The antibody Fv in this study covered a surface of helix, strand and loop on the molybdopterin synthase catalytic subunit of an Acidobacteriota bacterium, where aromatic side chains lay beside charged ones. All structures and effects described here were computed, and none was checked by experiment.

Target sequence: MPTQELARALKTPGDGALVVFEGIVRNHSGGRRTLYLDYQAYESMAVRKMREVGDWVREHYPIAAIGMIHRLGRLEIGETSVAILVTSAHRHAALEACHEAINRLKRLVPIWKKEYFEDGGVWAEGSTLGEEAKGFAAEPGRKFEAEIAGRAGIRELTD

Starting design: VH: EVQLVQSGGGLVQPGRSLRLSCTASGFTNNAGINSWVRQAPGKGLEWVGFIFDKAHGGTTEYAASVKGRFTISRDDSKSIAYLQMNSLKTEDTAVYYCTRIIGHSVYWGQGTLVTVSS VL: DVVMTQSPLSLPVTPGEPASISCRSSQSLSYGNDRNFLDWYLQKPGQSPQLLIYLASNRASGVPDRFSGSGSGTDFTLKISRVEAEDVGVYYCMQQNPDGPPTFGPGTKVDIK

Computed backbone of the complex, before any changes:
């Protein structure tokens, strides 16, 4: 996850807060031991929906910038699947915006997870607010899929 | 075996309505986007619209040529997706395919012919 | 909407020989360095379309390795290294630009000579 690089790209001298959320692969889901996850996406639509989430959050919260990165492919226990970064003058707006962003990302963006348990892989039906389960796509060998990133507000800061 | 089985269709006059059904079987759950694609006789493929799975908001999107006239819905308790076609025009004559999209996998139904003619 | 074109529109082939189909888009389909939002479908006679290639160069599950896709930006190619009789049908490219609806090319009909 290139979170430090993205944080440097988002921050400006006017910012007094940076919030970083990371979704992390857990070793259990629904009472079953998770071996690994496989995230897949309808990638073009996921890009569009992540942009829409970022735009909506920036429009409704007094923040400076928001960036979102989601990994695809196979992820192991303890790996980061998603990162959301929000910059703002003050912490309250950044925290609230980040919370809303992750909830909207999970609800609106077509990224599916296949959970591999001891007896095979199962597509998760998805999650509502506060769900703990997440998913990834399996890749051959050592590869991870390229991340899908929505960067609403970044263009307004780079000038 | 994973499959999508379509029903509905037939010959109707312009201005009338039809509802197409797409029944999923062999899927472990209701994850994925349902879409509709049509093919006019002797012509190529045209996207009609999407409906997202409940996990992703259940929202719909439509091609400009059908927006306001067609409605896509799904009933996850029955594993059925629907295409309600209202105010049909002769230009809507086509074979209609339903699909299910999950990640990089796309499943197709067998197609259903709709003929709009006076 | 993104306009897709294909060349040739009709391609008579001899089994055992290679075949190549070109697809062009009116806008770039590149996103980032390595994602091109272009898929290839085959519709065999009397059948529904089936996905062959996704994201320009990835073979879909179960697709023989004689099929390959390449290209970037606005120019894409589907190749069949050694055509077989079962490869007859109409080949469509489809774009999935994030900023608009999916659109298909006009199709390339592949037939045995």
């Amino acid at each position: 996850m290139p979170t430090q690089e993205l944080a440097r790209a988002l921050k400006t001298p006017g910012d007094g807060a940076l919030v970083v959320f990371e979704g992390i692969v857990r070793n259990h889901s629904g009472g079953r031991r998770t071996l690994y996850l496989d995230y897949q996406a309808y990638e073009s639509m996921a890009v569009r929906k992540m942009r829409e989430v970022g735009d909506w959050v920036r429009e409704h919260y007094p923040i400076a910038a928001i960036g979102m990165i989601h990994r695809l492919g196979r992820l192991e226990i303890g790996e980061t699947s998603v990162a959301i970064l929000v910059t703002s003058a003050h912490r309250h707006a950044a925290l609230e915006a980040c919370h809303e962003a992750i909830n909207r990302l999970k609800r609106l963006v077509p990224i599916w997870k296949k959970e591999y348990f001891e007896d095979g892989g199962v597509w998760a039906e998805g999650s509502t607010l506060g769900e703990e389960a997440k998913g990834f796509a399996a890749e051959p060998g050592r590869k991870f899929e390229a991340e899908i990133a929505g960067r609403a507000g970044i263009r307004e800061l780079t000038d | 075996e994973v499959q999508l089985v379509q029903s509905g269709g037939g010959l109707v006059q312009p201005g009338r309505s039809l509802r197409l059904s797409c029944t999923a079987s062999g899927f472990t759950n209701n994850a994925g986007i349902n879409s509709w694609v049509r093919q006019a006789p002797g012509k190529g493929l045209e996207w009609v619209g999407f409906i997202f799975d409940k996990a992703h908001g259940g929202t719909t999107e439509y091609a400009a040529s059908v927006k306001g006239r067609f409605t896509i819905s799904r009933d996850d308790s029955k594993s059925i997706a629907y295409l309600q076609m209202n105010s049909l025009k002769t230009e809507d004559t086509a074979v209609y395919y339903c699909t299910r999209i999950i990640g990089h996998s796309v499943y197709w139904g067998q197609g259903t012919l709709v003929t709009v003619s006076s | 909407d993104v306009v897709m074109t294909q060349s040739p529109l009709s391609l008579p082939v001899t089994p055992g020989e290679p075949a190549s189909i070109s697809c062009r888009s009116s806008q770039s389909l590149s996103y980032g360095n390595d994602r091109n939002f272009l898929d290839w479908y085959l519709q065999k006679p009397g059948q529904s379309p089936q996905l062959l290639i996704y994201l320009a160069s990835n073979r879909a599950s179960g697709v023989p390795d004689r099929f390959s896709g390449s290209g970037s930006g606005t120019d894409f190619t589907l190749k069949i290294s050694r055509v077989e009789a079962e490869d007859v049908g109409v080949y469509y490219c489809m774009q999935q630009n994030p900023d608009g609806p999916p659109t298909f090319g006009p199709g390339t009909k592949v037939d045995i000579k």

Numbering is sequential along each chain and follows no antibody scheme. Binder residues are marked VH or VL, and unmarked residues belong to the target. Each round was compared with the parent sequence, the best design up to that point.

## Round 1: VH Gly32Thr

VH Gly32Thr, in CDR-H1, was predicted to impair binding. Like the glycine, threonine only grazed Trp112. Meanwhile, VH Asn29 lost its hydrogen bond to the Trp123 backbone and its packing on Glu125, and VH Phe50 left Tyr42. The branched side chain may have disturbed the loop while offering nothing in return.

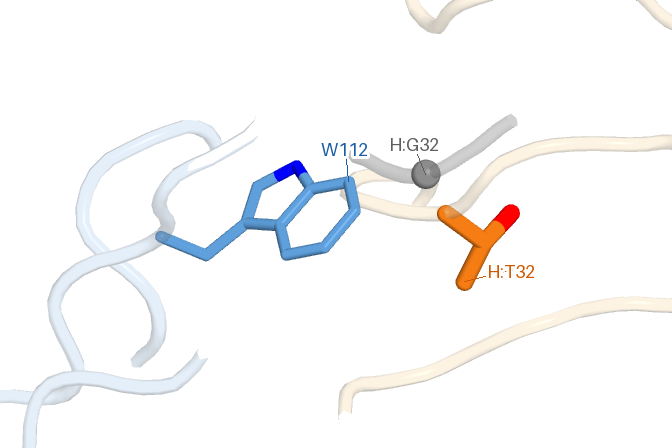
VH Gly32Thr is shown near Trp112, with the old side chain gray, the new one orange and target residues blue. These views use one predicted model apiece and draw its polar contacts as dashes; the text counts only contacts that most of the models share.

## Round 2: VL Pro98Ala

VL Pro98Ala, in CDR-L3, left predicted binding about the same. Proline had rested on Ser44 and Val47, whereas alanine rested on Arg48. VH Ile101 reached Tyr42, but VL Gln96 lost a hydrogen bond to Ser44. The changes apparently balanced, and proline stayed.

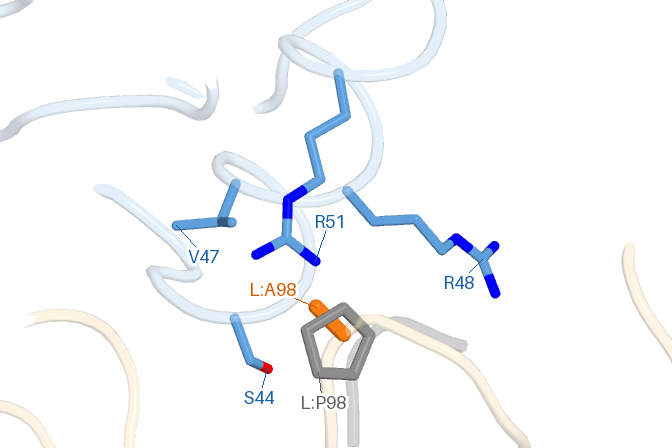
VL Pro98Ala is shown with Ser44, Val47, Arg48 and Arg51.

## Round 3: VH Gly103Lys

With VH Gly103Lys, in CDR-H3, predicted binding was weaker. Glycine had lightly brushed Gln40, Ala41, Tyr42 and Trp112. Lysine packed against Gln40 and hydrogen-bonded to it, and VH Ile101 and VL Gln96 gained contacts with Tyr42. However, VH Ile102 lost Trp112, VH Phe50 lost Tyr42, and VH Asn29 lost its bond to Trp123. Accommodating the long side chain probably cost more than it supplied.

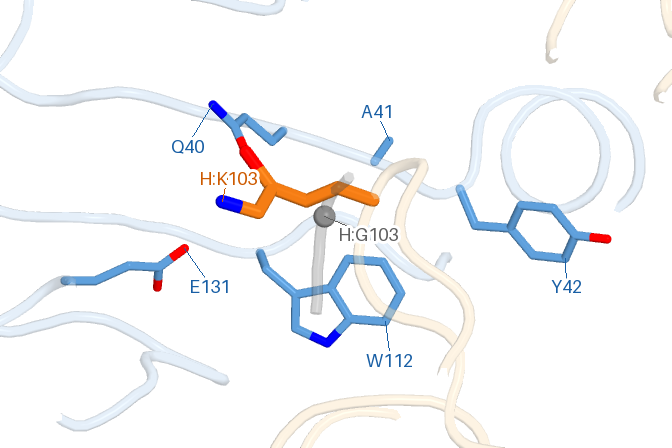
VH Gly103Lys is shown with Gln40, Ala41, Tyr42, Trp112 and Glu131.

## Round 4: VH Ile102Phe

VH Ile102Phe, in CDR-H3, gave a better predicted binder. Both side chains packed against Trp112 and Trp123, but a broad aromatic ring plausibly fitted the tryptophans more closely. VH Ile101 also settled on Tyr42, and VL Gln96 hydrogen-bonded to it. The gain came despite VH Asn29 releasing Trp123 and Glu125, and VH His104 losing its backbone bond to Gln40. This design became the parent sequence.

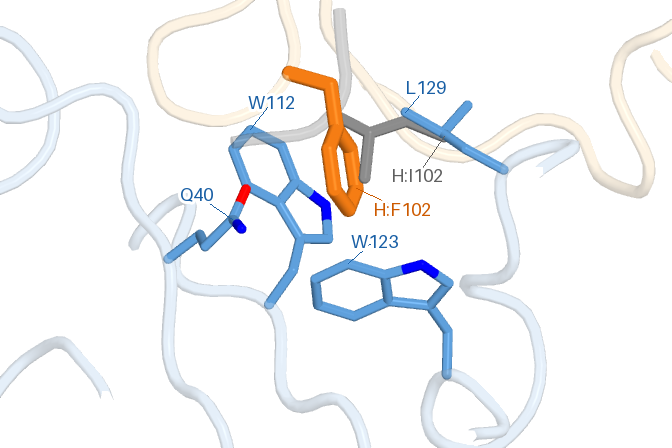
VH Ile102Phe is shown with Gln40, Trp112, Trp123 and Leu129.

## Round 5: VL Gln96His

VL Gln96His, in CDR-L3, was predicted to improve binding. Histidine reproduced the packing and hydrogen bonds that glutamine had made with Tyr42 and Ser44, so the contacts alone did not explain the gain. A rigid ring may have held the same polar interactions more steadily. The edit was carried forward, although VH Glu61 now lay near the like-charged Glu52.

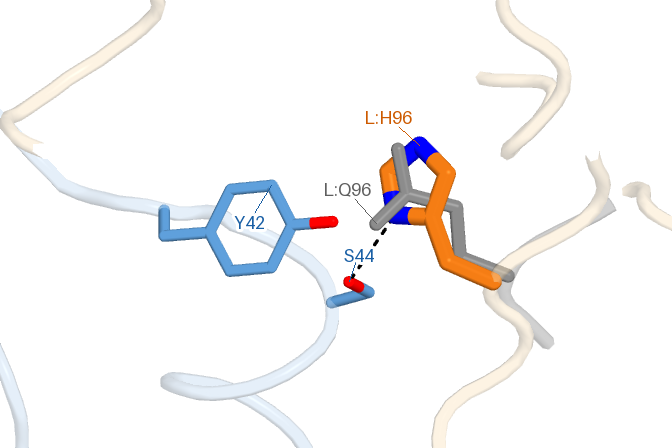
VL Gln96His is shown with Tyr42 and Ser44.

## Round 6: VH His104Asn

Predicted binding was essentially unchanged by VH His104Asn, in CDR-H3. Histidine had packed on Glu43 and hydrogen-bonded to it, while asparagine merely skimmed Ala41. The histidine was retained, but its bond seemed to contribute little, perhaps because water competes well for polar partners.

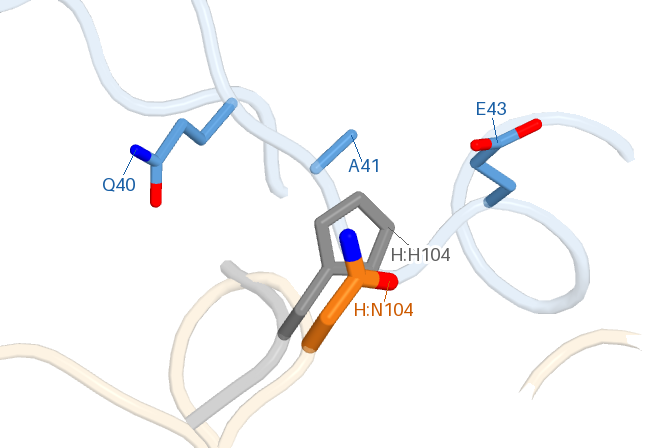
VH His104Asn is shown with Gln40, Ala41 and Glu43.

## Round 7: VH Ser105His

VH Ser105His, also in CDR-H3, made no appreciable difference to predicted binding. Neither residue kept a stable contact with the target, although VH Ala55 came to rest on Glu125. The parent sequence was kept.

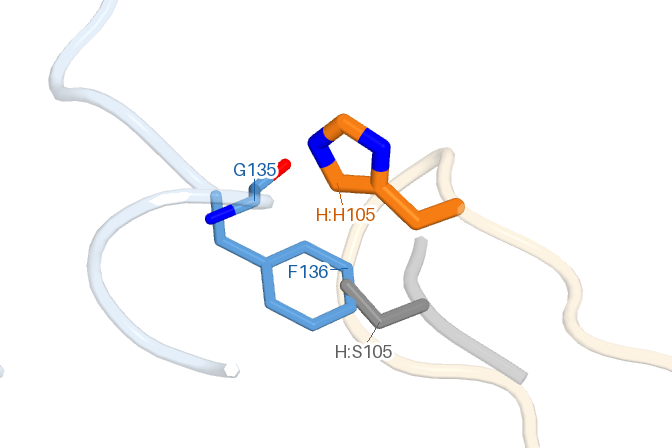
VH Ser105His is shown with Gly135 and Phe136.

## Round 8: VH Thr28Ser

VH Thr28Ser, in CDR-H1, produced a comparable predicted binder. Threonine had hydrogen-bonded to the Ser127 backbone, whereas serine lay loosely along Ser127 to Gly130. VH Ala55 again met Glu125. The lost bond appeared dispensable, but with no gain the edit was set aside.

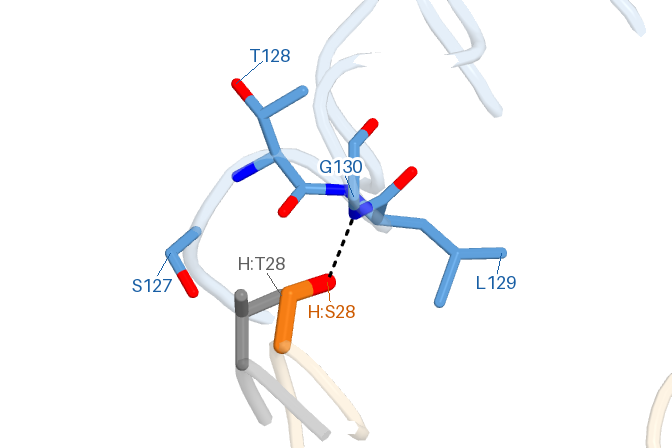
VH Thr28Ser is shown with Ser127, Thr128, Leu129 and Gly130, with the old binder laid onto the new pose.

## Round 9: VH Phe52Leu

Predicted binding was stronger with VH Phe52Leu, in CDR-H2. In the parent sequence, phenylalanine had packed on Met45 and Lys49. Leucine kept those partners and also reached Pro110. A compact, branched hydrocarbon probably suited the hollow between this helix and loop better than a flat ring did. Leucine entered the parent sequence.

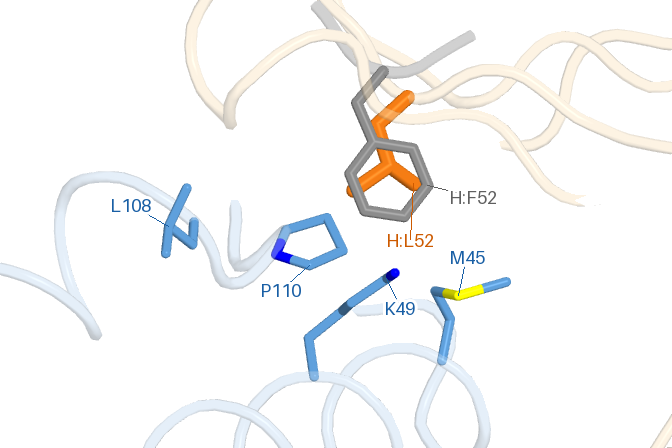
VH Phe52Leu is shown with Met45, Lys49, Leu108 and Pro110.

## Round 10: VH Gly57Ser

VH Gly57Ser, in CDR-H2, had little effect on predicted binding. Glycine had only glancing contact with Arg107 and Leu108. Serine hydrogen-bonded to the Arg107 backbone, and VH Ile33 gained packing on Pro110. The new bond may only have repaid the cost of stripping water from the hydroxyl, and glycine remained.

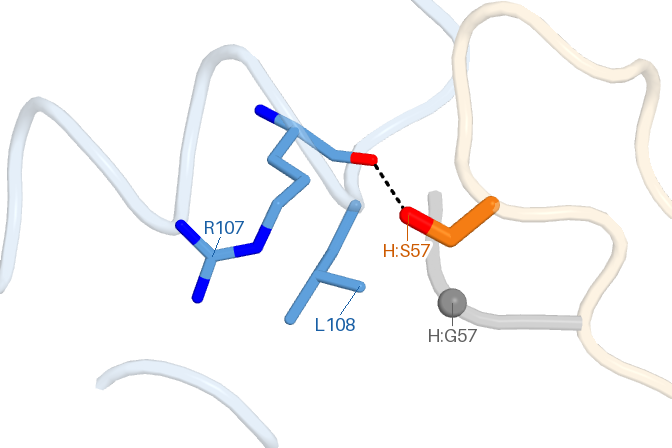
VH Gly57Ser is shown with Arg107 and Leu108.

## Round 11: VH Ala55Leu

VH Ala55Leu, in CDR-H2, was predicted neither to improve nor to impair binding. Both residues leaned on Glu125. The extra hydrocarbon found no new partner, and a charged glutamate presumably offered it little nonpolar surface. The edit was dropped.

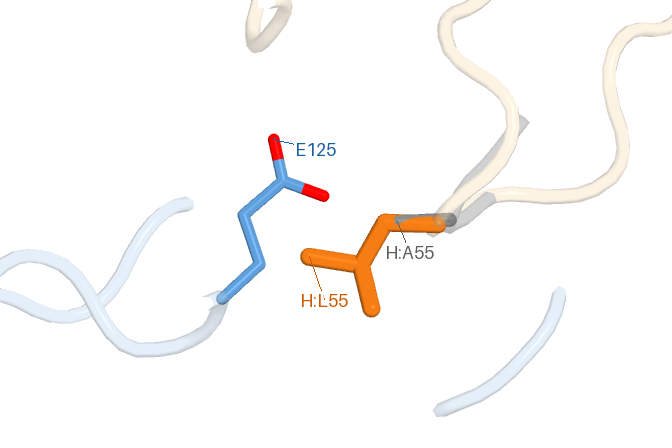
VH Ala55Leu is shown with Glu125.

## Round 12: VL Asp39Glu

After VL Asp39Glu, in CDR-L1, predicted binding held level. Aspartate had scarcely reached Tyr42, while the longer glutamate packed against it and formed a hydrogen bond. VL Pro98 gained Ser44, but VH Ile33 lost Tyr42. The tyrosine seemed to have traded one partner for another, and the parent sequence stood.

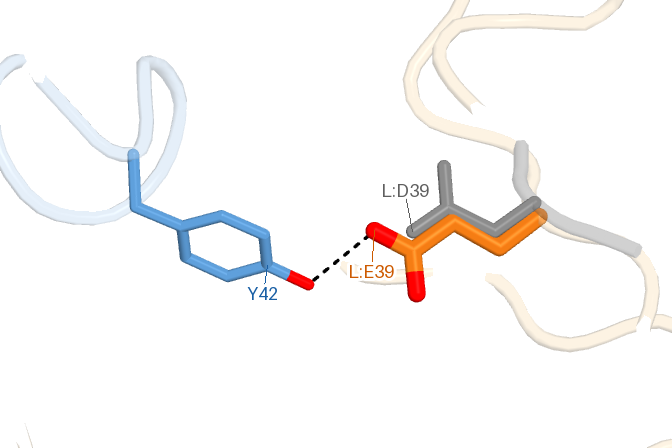
VL Asp39Glu is shown with Tyr42.

## Round 13: VH Phe50Leu

VH Phe50Leu, in CDR-H2, gave a similar predicted binder. Phenylalanine had packed on Met45, which the shorter leucine hardly reached. That packing seemed to matter little, though the edit offered no advantage and was not kept.

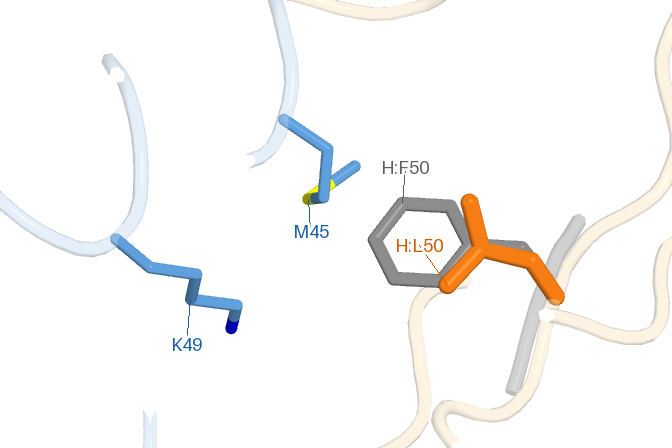
VH Phe50Leu is shown with Met45 and Lys49.

## Round 14: VH Leu52Arg

VH Leu52Arg, in CDR-H2, yielded a poorer predicted binder. Arginine still packed on Met45 and Lys49, but it lost Pro110 and placed a positive charge near Arg48 and Lys49. VH Glu61 lost its salt bridge to Lys49, and VL His96 its hydrogen bond to Tyr42. Repulsion and a poorer fit probably outweighed the benefits, which included VH Glu61 moving clear of Glu52. Leucine was retained.

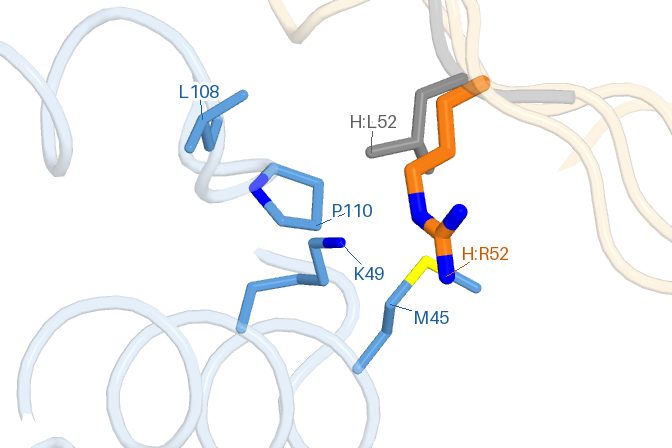
VH Leu52Arg is shown with Met45, Lys49, Leu108 and Pro110.

## The design and its target

The best design combined VH Phe52Leu/Ile102Phe with VL Gln96His. It was a far better predicted binder than the starting design, and its interface was modelled with confidence.

Final design: VH: EVQLVQSGGGLVQPGRSLRLSCTASGFTNNAGINSWVRQAPGKGLEWVGFILDKAHGGTTEYAASVKGRFTISRDDSKSIAYLQMNSLKTEDTAVYYCTRIFGHSVYWGQGTLVTVSS VL: DVVMTQSPLSLPVTPGEPASISCRSSQSLSYGNDRNFLDWYLQKPGQSPQLLIYLASNRASGVPDRFSGSGSGTDFTLKISRVEAEDVGVYYCMQHNPDGPPTFGPGTKVDIK

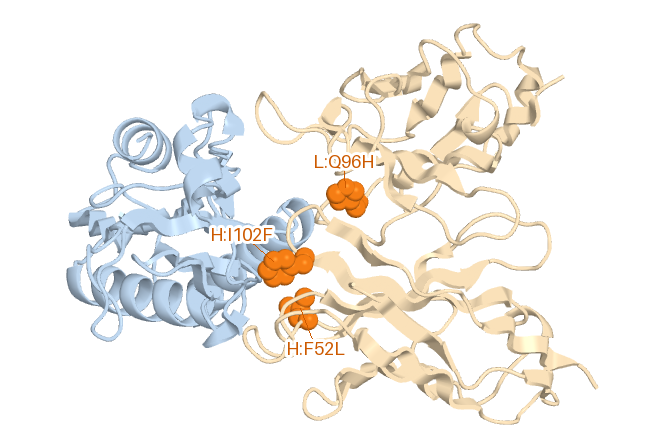
The whole final complex is shown with the target pale blue, the binder pale orange and side chains that differ from the start as orange spheres.

The predictions favored refining the fit at positions that already gripped the target. They preferred an aromatic ring at VH 102 against Trp112 and Trp123, a compact aliphatic side chain at VH 52 among Met45, Lys49 and Pro110, and a hydrogen-bonding ring at VL 96 against Tyr42 and Ser44.

Around these positions, VH Ile33 packed on Tyr42, Met45 and Trp112, and VH His56 lay against Leu108, Val109, Pro110 and Trp112. Salt bridges joined VH Glu61 to Arg48 and Lys49, and VL Arg35 to Glu43. These binder residues were never varied, so their individual importance remained unknown.

Extra hydrogen bonds from VH 57 or VL 39, and extra bulk at VH 55 or VH 105, brought no predicted benefit. The predictions favored keeping glycine at VH 32 and VH 103 over the larger residues tried, and avoiding positive charge at VH 52, beside Arg48 and Lys49.